A nanobody and its variants against a GT2 family glycosyltransferase

The nanobody in this study covered a patch of a Ligilactobacillus GT2 family glycosyltransferase made up mainly of one helix, the loop leading into it and a neighboring strand. The structures and binding effects described here may be plausible, but all were computed and none was measured.

The target sequence, possibly a single domain of the enzyme, was: MVKVSIGVPVYNVEVYLRECLDSIMNQTFKDFEVIMVDNGSTDNSFNICQEYVARDKRFKLIHQENKGLAGARNTCLKYMHSEYTTWIDSDDVVNNNYLERLLTVQAETGADIVKY

The starting nanobody, numbered sequentially rather than by an antibody scheme, was: QVQLVESGGGLVQPGGSLRLSCAASGRPLSPEYILNAAWFRQAPGQGLEAVATIIISDGRTYYADSVKGRFTISRDNSKNTLYLQMNSLRAEDTAVYYCAAQERGESVLDYWGQGTLVTVSS

Structure prediction before any mutation:
């Protein structure tokens, strides 16, 4: 069981997606999984997700027809099996110490880093 | 299980064409077993690139921007074979090309071929 599950809903974000996924793959904290849900993309988003699955075993990809953002998030939750959950928007980039800082705050405050 | 064997690689001059084949055995490349099939490539010193993907159930295709308009993924159900037609080849297309497939119901690429080398050189 990994320490952190990261949910990444994906829909038609080919322009931003590589930058986002690279920022996750290159995190200083390593004990995580990524659940990418392609929500029926019509652009190259699915193919981009496939590259990360092929390159890094921490990345998992589920393909489904478009069920809205809530549907994609619900699918991510079905595959998450970890102590902590967080979400990263597929069009955002996170700093390489993002997970390390989240876990540091949790350790200092005792607060759960909780999926909602 | 599915076994994948690539063929058709070789040396070609810039502007030339090659057709890669990926013969599948064990099970058909059909919607009841396979979600998608894809061609990946790895150039020297580079990571894997997803070149082209086909969704088995509906035939939808995806292509890397670097190959759009030049490469075509297709399949022949009667031969249980996936193809990659590569036209207008460039030096930067030089790579080992891999066939891969994702089993239905799985979140990873389960089946990989051994690869076939394509060299584009003037």
């Amino acid at each position: 069981m990994v320490k952190v599950s990261i949910g990444v809903p994906v829909y038609n974000v080919e322009v931003y997606l590589r930058e986002c996924l690279d920022s996750i793959m290159n995190q200083t904290f390593k004990d995580f999984e990524v659940i990418m849900v392609d929500n029926g993309s019509t652009d190259n988003s699915f193919n981009i997700c496939q590259e990360y699955v092929a390159r890094d075993k921490r990345f998992k990809l589920i393909h489904q027809e478009n069920k809205g953002l809530a549907g994609a998030r619900n699918t991510c939750l079905k595959y998450m099996h970890s102590e902590y959950t967080t979400w990263i928007d597929s069009d955002d980039v996170v700093n390489n110490n993002y997970l390390e800082r989240l876990l540091t705050v949790q350790a200092e405050t005792g607060a759960d880093i909780v999926k909602y | 299980q599915v076994q994948l064997v690539e063929s058709g690689g070789g040396l070609v001059q810039p502007g030339g064409s090659l057709r890669l084949s990926c013969a599948a055995s064990g099970r058909p490349l059909s919607p009841e077993y396979i979600l998608n099939a894809a061609w990946f490539r790895q150039a020297p010193g580079q990571g894997l690139e997803a070149v082209a993907t086909i969704i088995i159930s509906d035939g939808r295709t995806y292509y890397a921007d670097s190959v759009k308009g030049r490469f075509t993924i297709s399949r022949d159900n009667s031969k249980n074979t996936l193809y990659l037609q590569m036209n207008s080849l460039r030096a930067e297309d030089t790579a080992v090309y891999y066939c891969a497939a994702q089993e239905r119901g799985e979140s990873v690429l389960d089946y990989w071929g051994q690869g076939t080398l394509v060299t584009v050189s003037s």

At the outset, the binder's CDR1 and CDR2 gathered around F46, N47 and Q50 of the target helix. Its framework residues F40, L48 and W112 covered target A54, and CDR3 met the strand at target L61. Each step below was compared with the parent, meaning the best design up to that point.

The first step was L109→H in CDR3. Versus the parent, it was predicted to bind far worse. The leucine had only grazed target Q50, V53 and A54, yet with histidine no reliable complex emerged. A polar ring may have been a poor match for this partly nonpolar stretch of helix. L109 stayed.

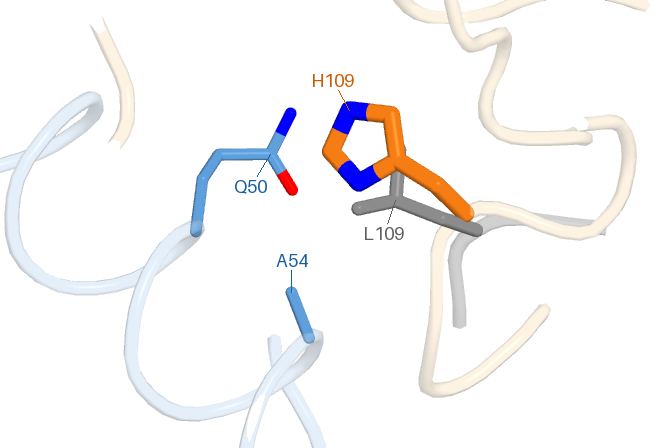
L109→H laid onto the parent's pose, with the old side chain in gray, the new one in orange, and target Q50 and A54 in blue. Here and below, any dashes link polar atoms that lie close in one sampled model; the text follows the consensus of the predictions, so the two can differ.

In simulations of the complex, the CDR3 variant S107→L was predicted to bind more favorably than the parent. Serine had offered only a backbone hydrogen bond to target L61. Leucine kept that bond and also rested against target K60, I62 and Y79, probably burying nonpolar surface that serine could not reach. This variant became the parent.

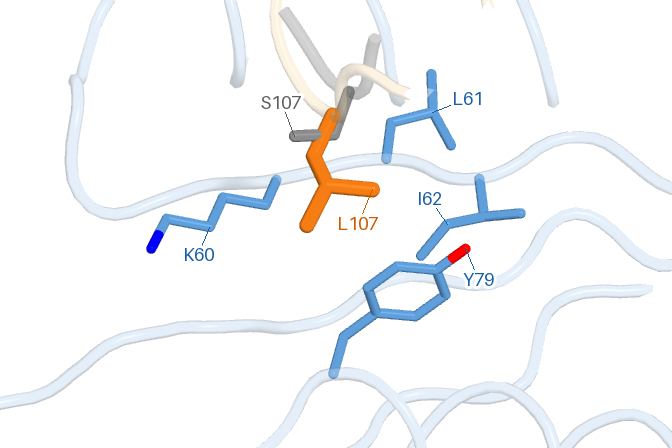
S107→L with target K60, L61, I62 and Y79.

With N36→G in CDR1, the binder was expected to hold the target more loosely. Asparagine had lain against target F46 and hydrogen-bonded to Q50, whereas glycine, having no side chain, made no lasting contact. That loss was the likely cause, and N36 was retained.

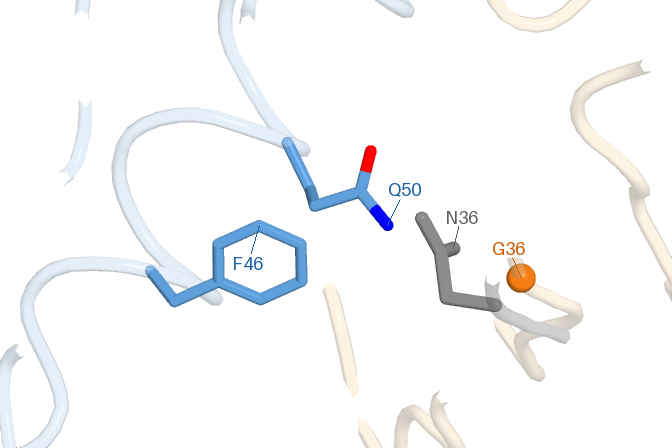
N36→G with target F46 and Q50.

Predicted binding was greatly impaired by Y62→S in CDR2. The tyrosine had spanned target D43, F46 and N47 and hydrogen-bonded to the backbone of S41, while the serine variant could not be placed with confidence. This particular parent seemed to depend on those contacts, and it kept Y62.

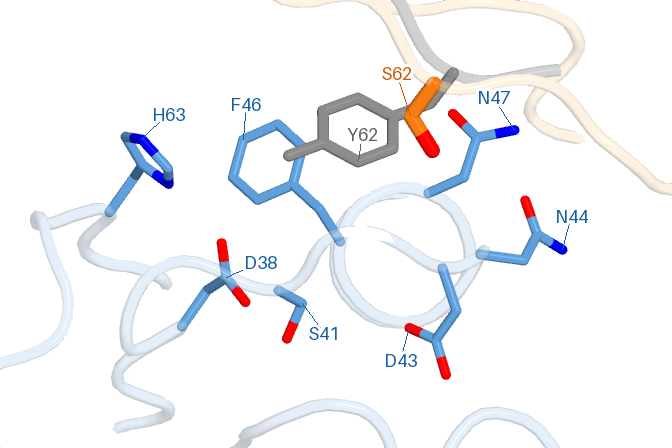
Y62→S with target residues including S41, D43, F46 and N47.

Versus the parent, the CDR3 pair L107→I + L109→H was computed to bind far worse. Binder L107 had contacted target K60, I62 and Y79, and L109 had contacted target Q50, but the variant found no dependable binding position. The histidine had been damaging alone and may have sufficed here, leaving the isoleucine's effect unknown. Neither was kept.

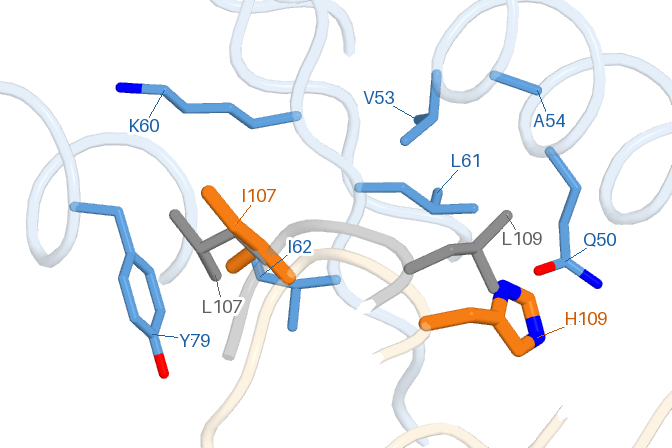
L107→I + L109→H with target residues including Q50, A54, K60, I62 and Y79.

In the simulated complex, L35→D in CDR1 was expected to bind more favorably than the parent. Leucine had made no stable contact, and aspartate just reached target H63. A carboxylate can pair with histidine and tolerates water better than leucine, although so faint a contact did not fully explain the gain. D35 joined L107 in the parent.

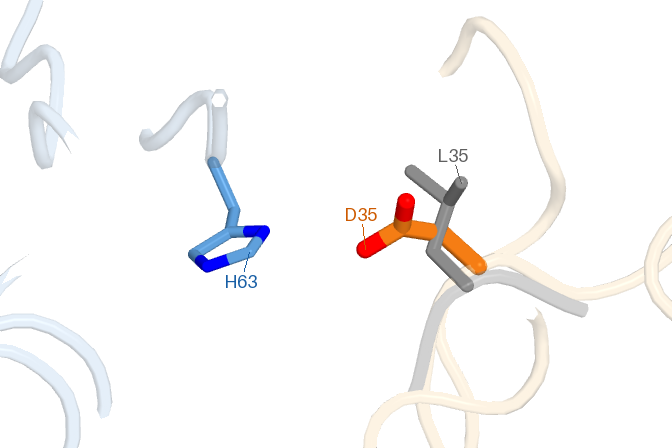
L35→D with target H63.

Once I55→K was introduced in CDR2, modelled binding became far looser. Isoleucine had nestled against the rings of target F46 and H63, and with lysine there was no convincing complex. A long, charged side chain probably fitted poorly where a compact, nonpolar one had sat. The parent was left as it was.

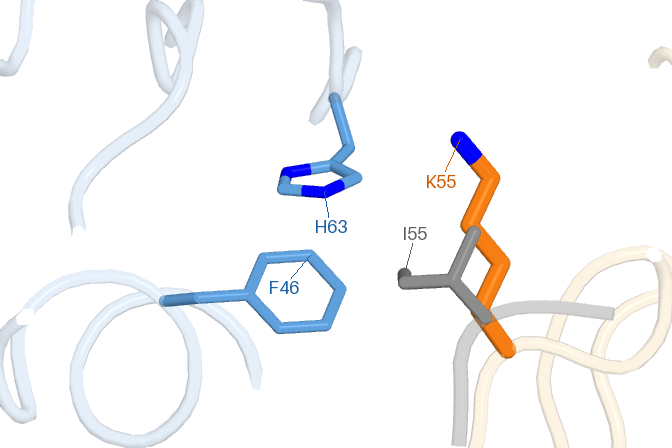
I55→K with target F46 and H63.

For N36→Y + L107→W, in CDR1 and CDR3, computed binding was severely impaired. In the parent, N36 had hydrogen-bonded to target Q50, and L107 had lain on target K60, I62 and Y79. The variant had no trustworthy placement. Either large ring might have crowded the interface, but their effects could not be separated, and both were dropped.

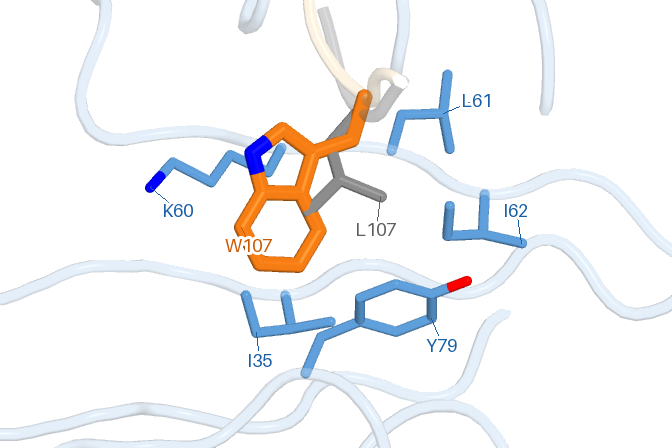
The L107→W substitution with target I35, K60, L61, I62 and Y79.

Against the parent, N36→Q + I55→G, in CDR1 and CDR2, was predicted to bind far worse. Glutamine lengthened the side chain that had bonded to target Q50, and glycine removed the one that had covered target F46 and H63. No reliable structure showed which mattered more, and the pair was discarded.

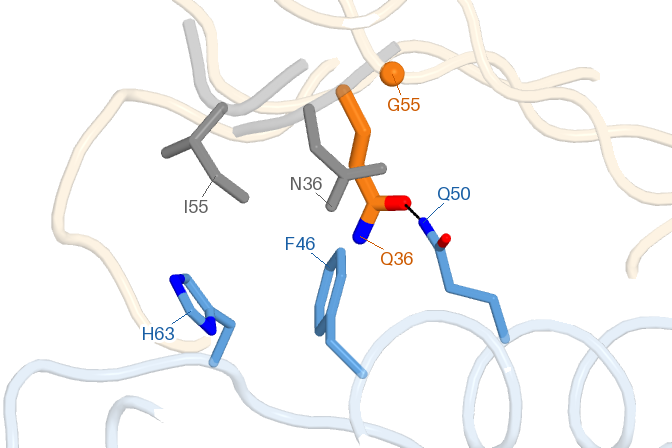
N36→Q + I55→G with target F46, Q50 and H63.

In simulations, D35→A + L107→F, in CDR1 and CDR3, was computed to bind less favorably than the parent. Alanine gave up the light touch on target H63, while phenylalanine kept all of leucine's partners. New hydrogen bonds, from binder R60 to the backbone of target G40 and from the backbone of binder Y62 to target N47, evidently did not compensate. The cost could not be assigned to either substitution, and both were set aside.

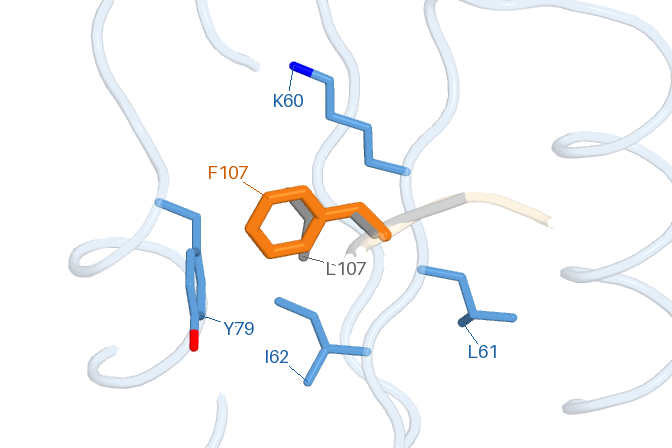
The L107→F substitution with target K60, L61, I62 and Y79.

With I55→Y in CDR2, the binder was expected to hold the target much more loosely. Tyrosine still met target F46 and H63 and even added a hydrogen bond to H63, but binder Y62 lost its contact with F46. The larger ring may have disturbed the fit around it, a reminder that an extra hydrogen bond need not be a net gain. I55 remained.

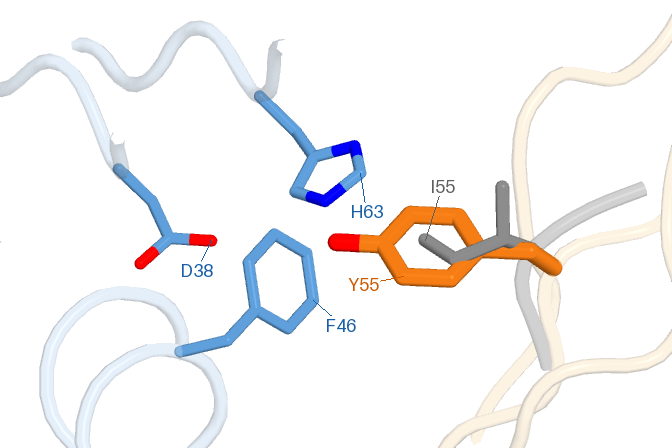
I55→Y with target D38, F46 and H63.

For Q102→L in CDR3, predicted binding was impaired. Glutamine had hydrogen-bonded to the backbone of target L61, which a leucine side chain cannot do. Binder L107 also lost its backbone bond to L61, and binder V108 and L109 came away from target V53 and Q50, respectively. The glutamine therefore appeared to help seat the whole loop, and it was kept.

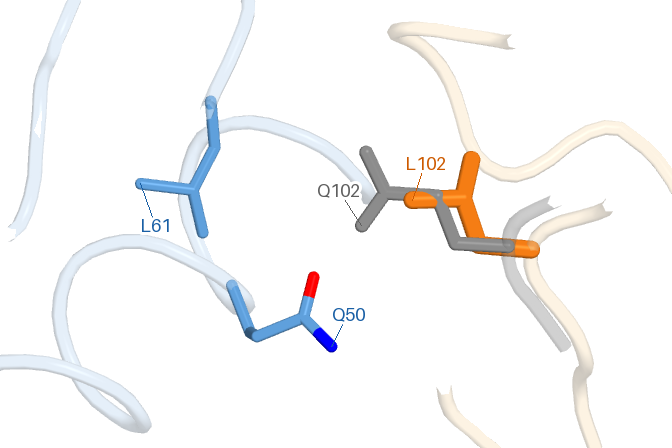
Q102→L with target Q50 and L61.

Versus the parent, T53→V + E106→S, in CDR2 and CDR3, was predicted to bind better. Threonine had touched target F46 and hydrogen-bonded to N47, whereas valine, similar in shape but nonpolar, packed against both. Serine, like the glutamate before it, only brushed target L61 and I62. Elsewhere, binder Q102 gained a hydrogen bond to target Q50, and binder V108 left target V53. Neither substitution could be credited alone, and both passed into the new parent.

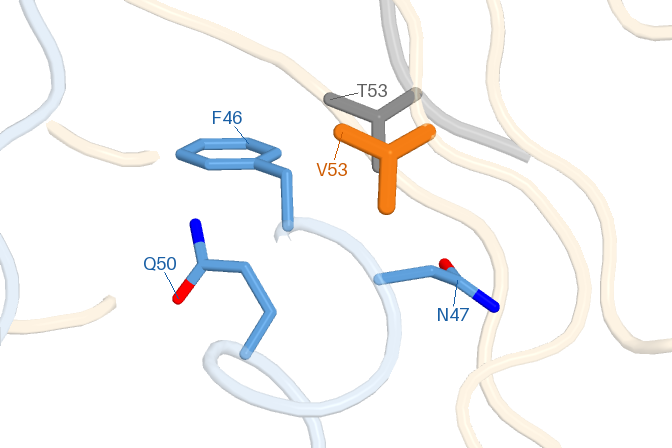
The T53→V substitution with target F46, N47 and Q50.

In the simulated complex, N36→A + R104→K, in CDR1 and CDR3, was expected to bind far less favorably than the parent. Alanine lost the contact with target F46 and the hydrogen bond to Q50, while neither residue at binder position 104 steadily engaged the target. Binder D35 lost a hydrogen bond it had by then formed with target H63, and L109 left target Q50, although V108 regained target V53. The earlier glycine result made position 36 the likelier cause. The parent stood.

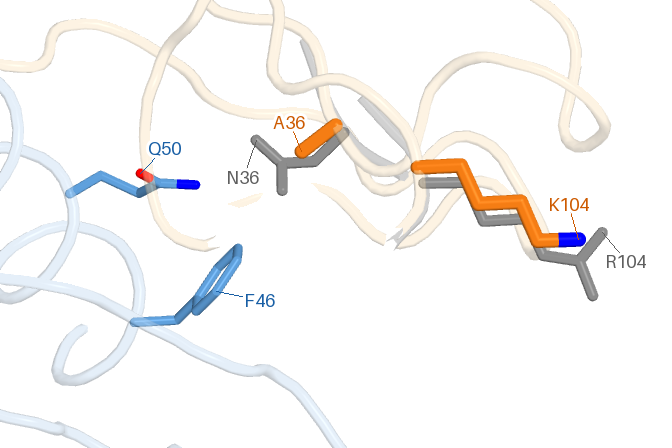
N36→A + R104→K with target F46 and Q50.

Once L107→Y was made in CDR3, modelled binding was far looser. Tyrosine kept the packing against target K60, I62 and Y79 and the backbone bond to L61, so the contacts did not explain the result. Its bulk or a partly buried hydroxyl may have carried a cost. L107 was retained.

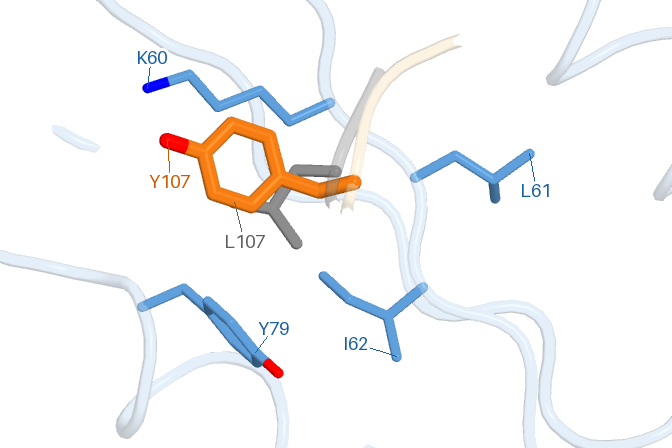
L107→Y with target K60, L61, I62 and Y79.

For Q102→N in CDR3, computed binding was greatly impaired. Glutamine had bridged target Q50 and the backbone of L61, and the asparagine variant gave no credible complex. The same amide on a side chain one carbon shorter probably could not span that gap. Together with the leucine result, this suggested a need for both polarity and reach, and Q102 stayed.

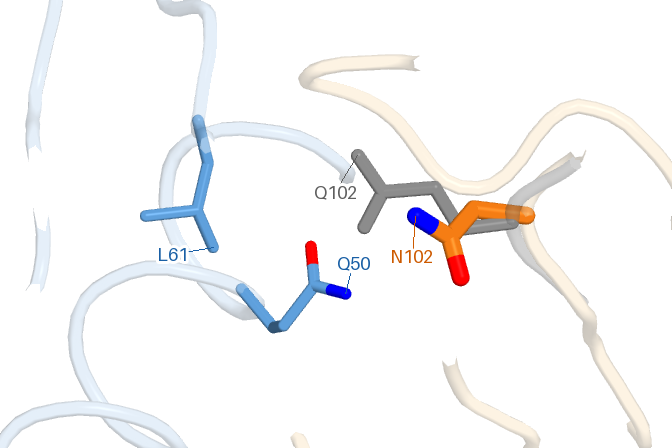
Q102→N laid onto the parent's pose, with target Q50 and L61.

The next step returned to Y62→S in CDR2. Versus the current parent, it was predicted to bind about equally well. Serine gave up target S41, D43 and F46 but touched N47 and hydrogen-bonded to its backbone, while binder V53 gained contact with target Q50. The substitutions adopted since the earlier attempt may have made the interface less reliant on tyrosine, so a verdict from one background need not hold in another. With no gain, the parent kept Y62.

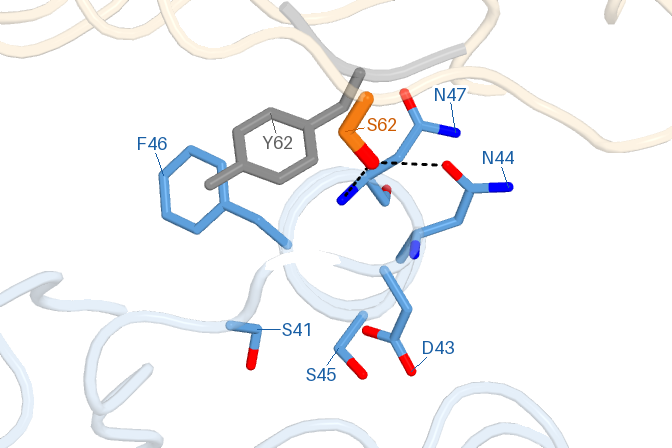
Y62→S with target S41, D43, N44, S45, F46 and N47.

In simulations, the CDR3 pair S106→E + L109→R was predicted to bind far less favorably than the parent. Serine had skimmed target L61 and I62, leucine had rested on target Q50, V53 and A54, and the variant could not be reliably positioned. Earlier parents had tolerated E106, so a charged arginine against the helix was the stronger suspect, though it was not tested alone. Neither was carried forward.

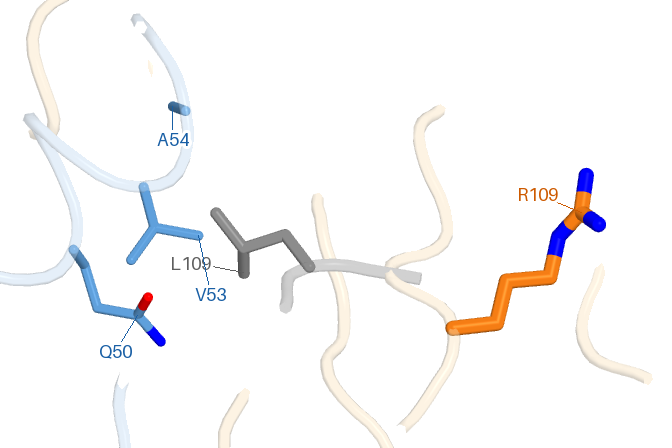
The L109→R substitution laid onto the parent's pose, with target Q50, V53 and A54.

The best design overall carried L35→D + T53→V + E106→S + S107→L. It was predicted to bind far better than the start, with a confidently modelled interface. Its sequence was: QVQLVESGGGLVQPGGSLRLSCAASGRPLSPEYIDNAAWFRQAPGQGLEAVAVIIISDGRTYYADSVKGRFTISRDNSKNTLYLQMNSLRAEDTAVYYCAAQERGSLVLDYWGQGTLVTVSS

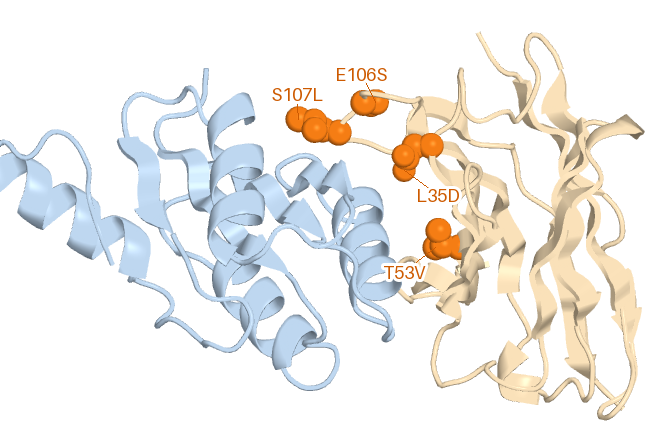
The whole final complex, with the target in pale blue, the binder in pale orange and the side chains that differ from the start as orange spheres.

Taken together, the predictions favored medium-sized aliphatic side chains where the binder met the target's nonpolar surfaces. These were L107 on target K60, I62 and Y79, L109 on target Q50, V53 and A54, and I55 on target F46 and H63. Binder V53, against target F46 and N47, was favored together with S106. Framework F40, L48 and W112 covered target A54 in both the starting and final designs but were never varied.

The predictions also favored polar side chains of suitable length: N36 for target Q50, Q102 for both Q50 and the backbone of target L61, and D35 near target H63. Binder Y62 made broad contacts, but its importance depended on the rest of the design. The choices to avoid, by these predictions, were tyrosine at binder positions 55 and 107, lysine at 55, histidine and probably arginine at 109, removal of the side chain at 36, and a shorter or nonpolar residue at 102.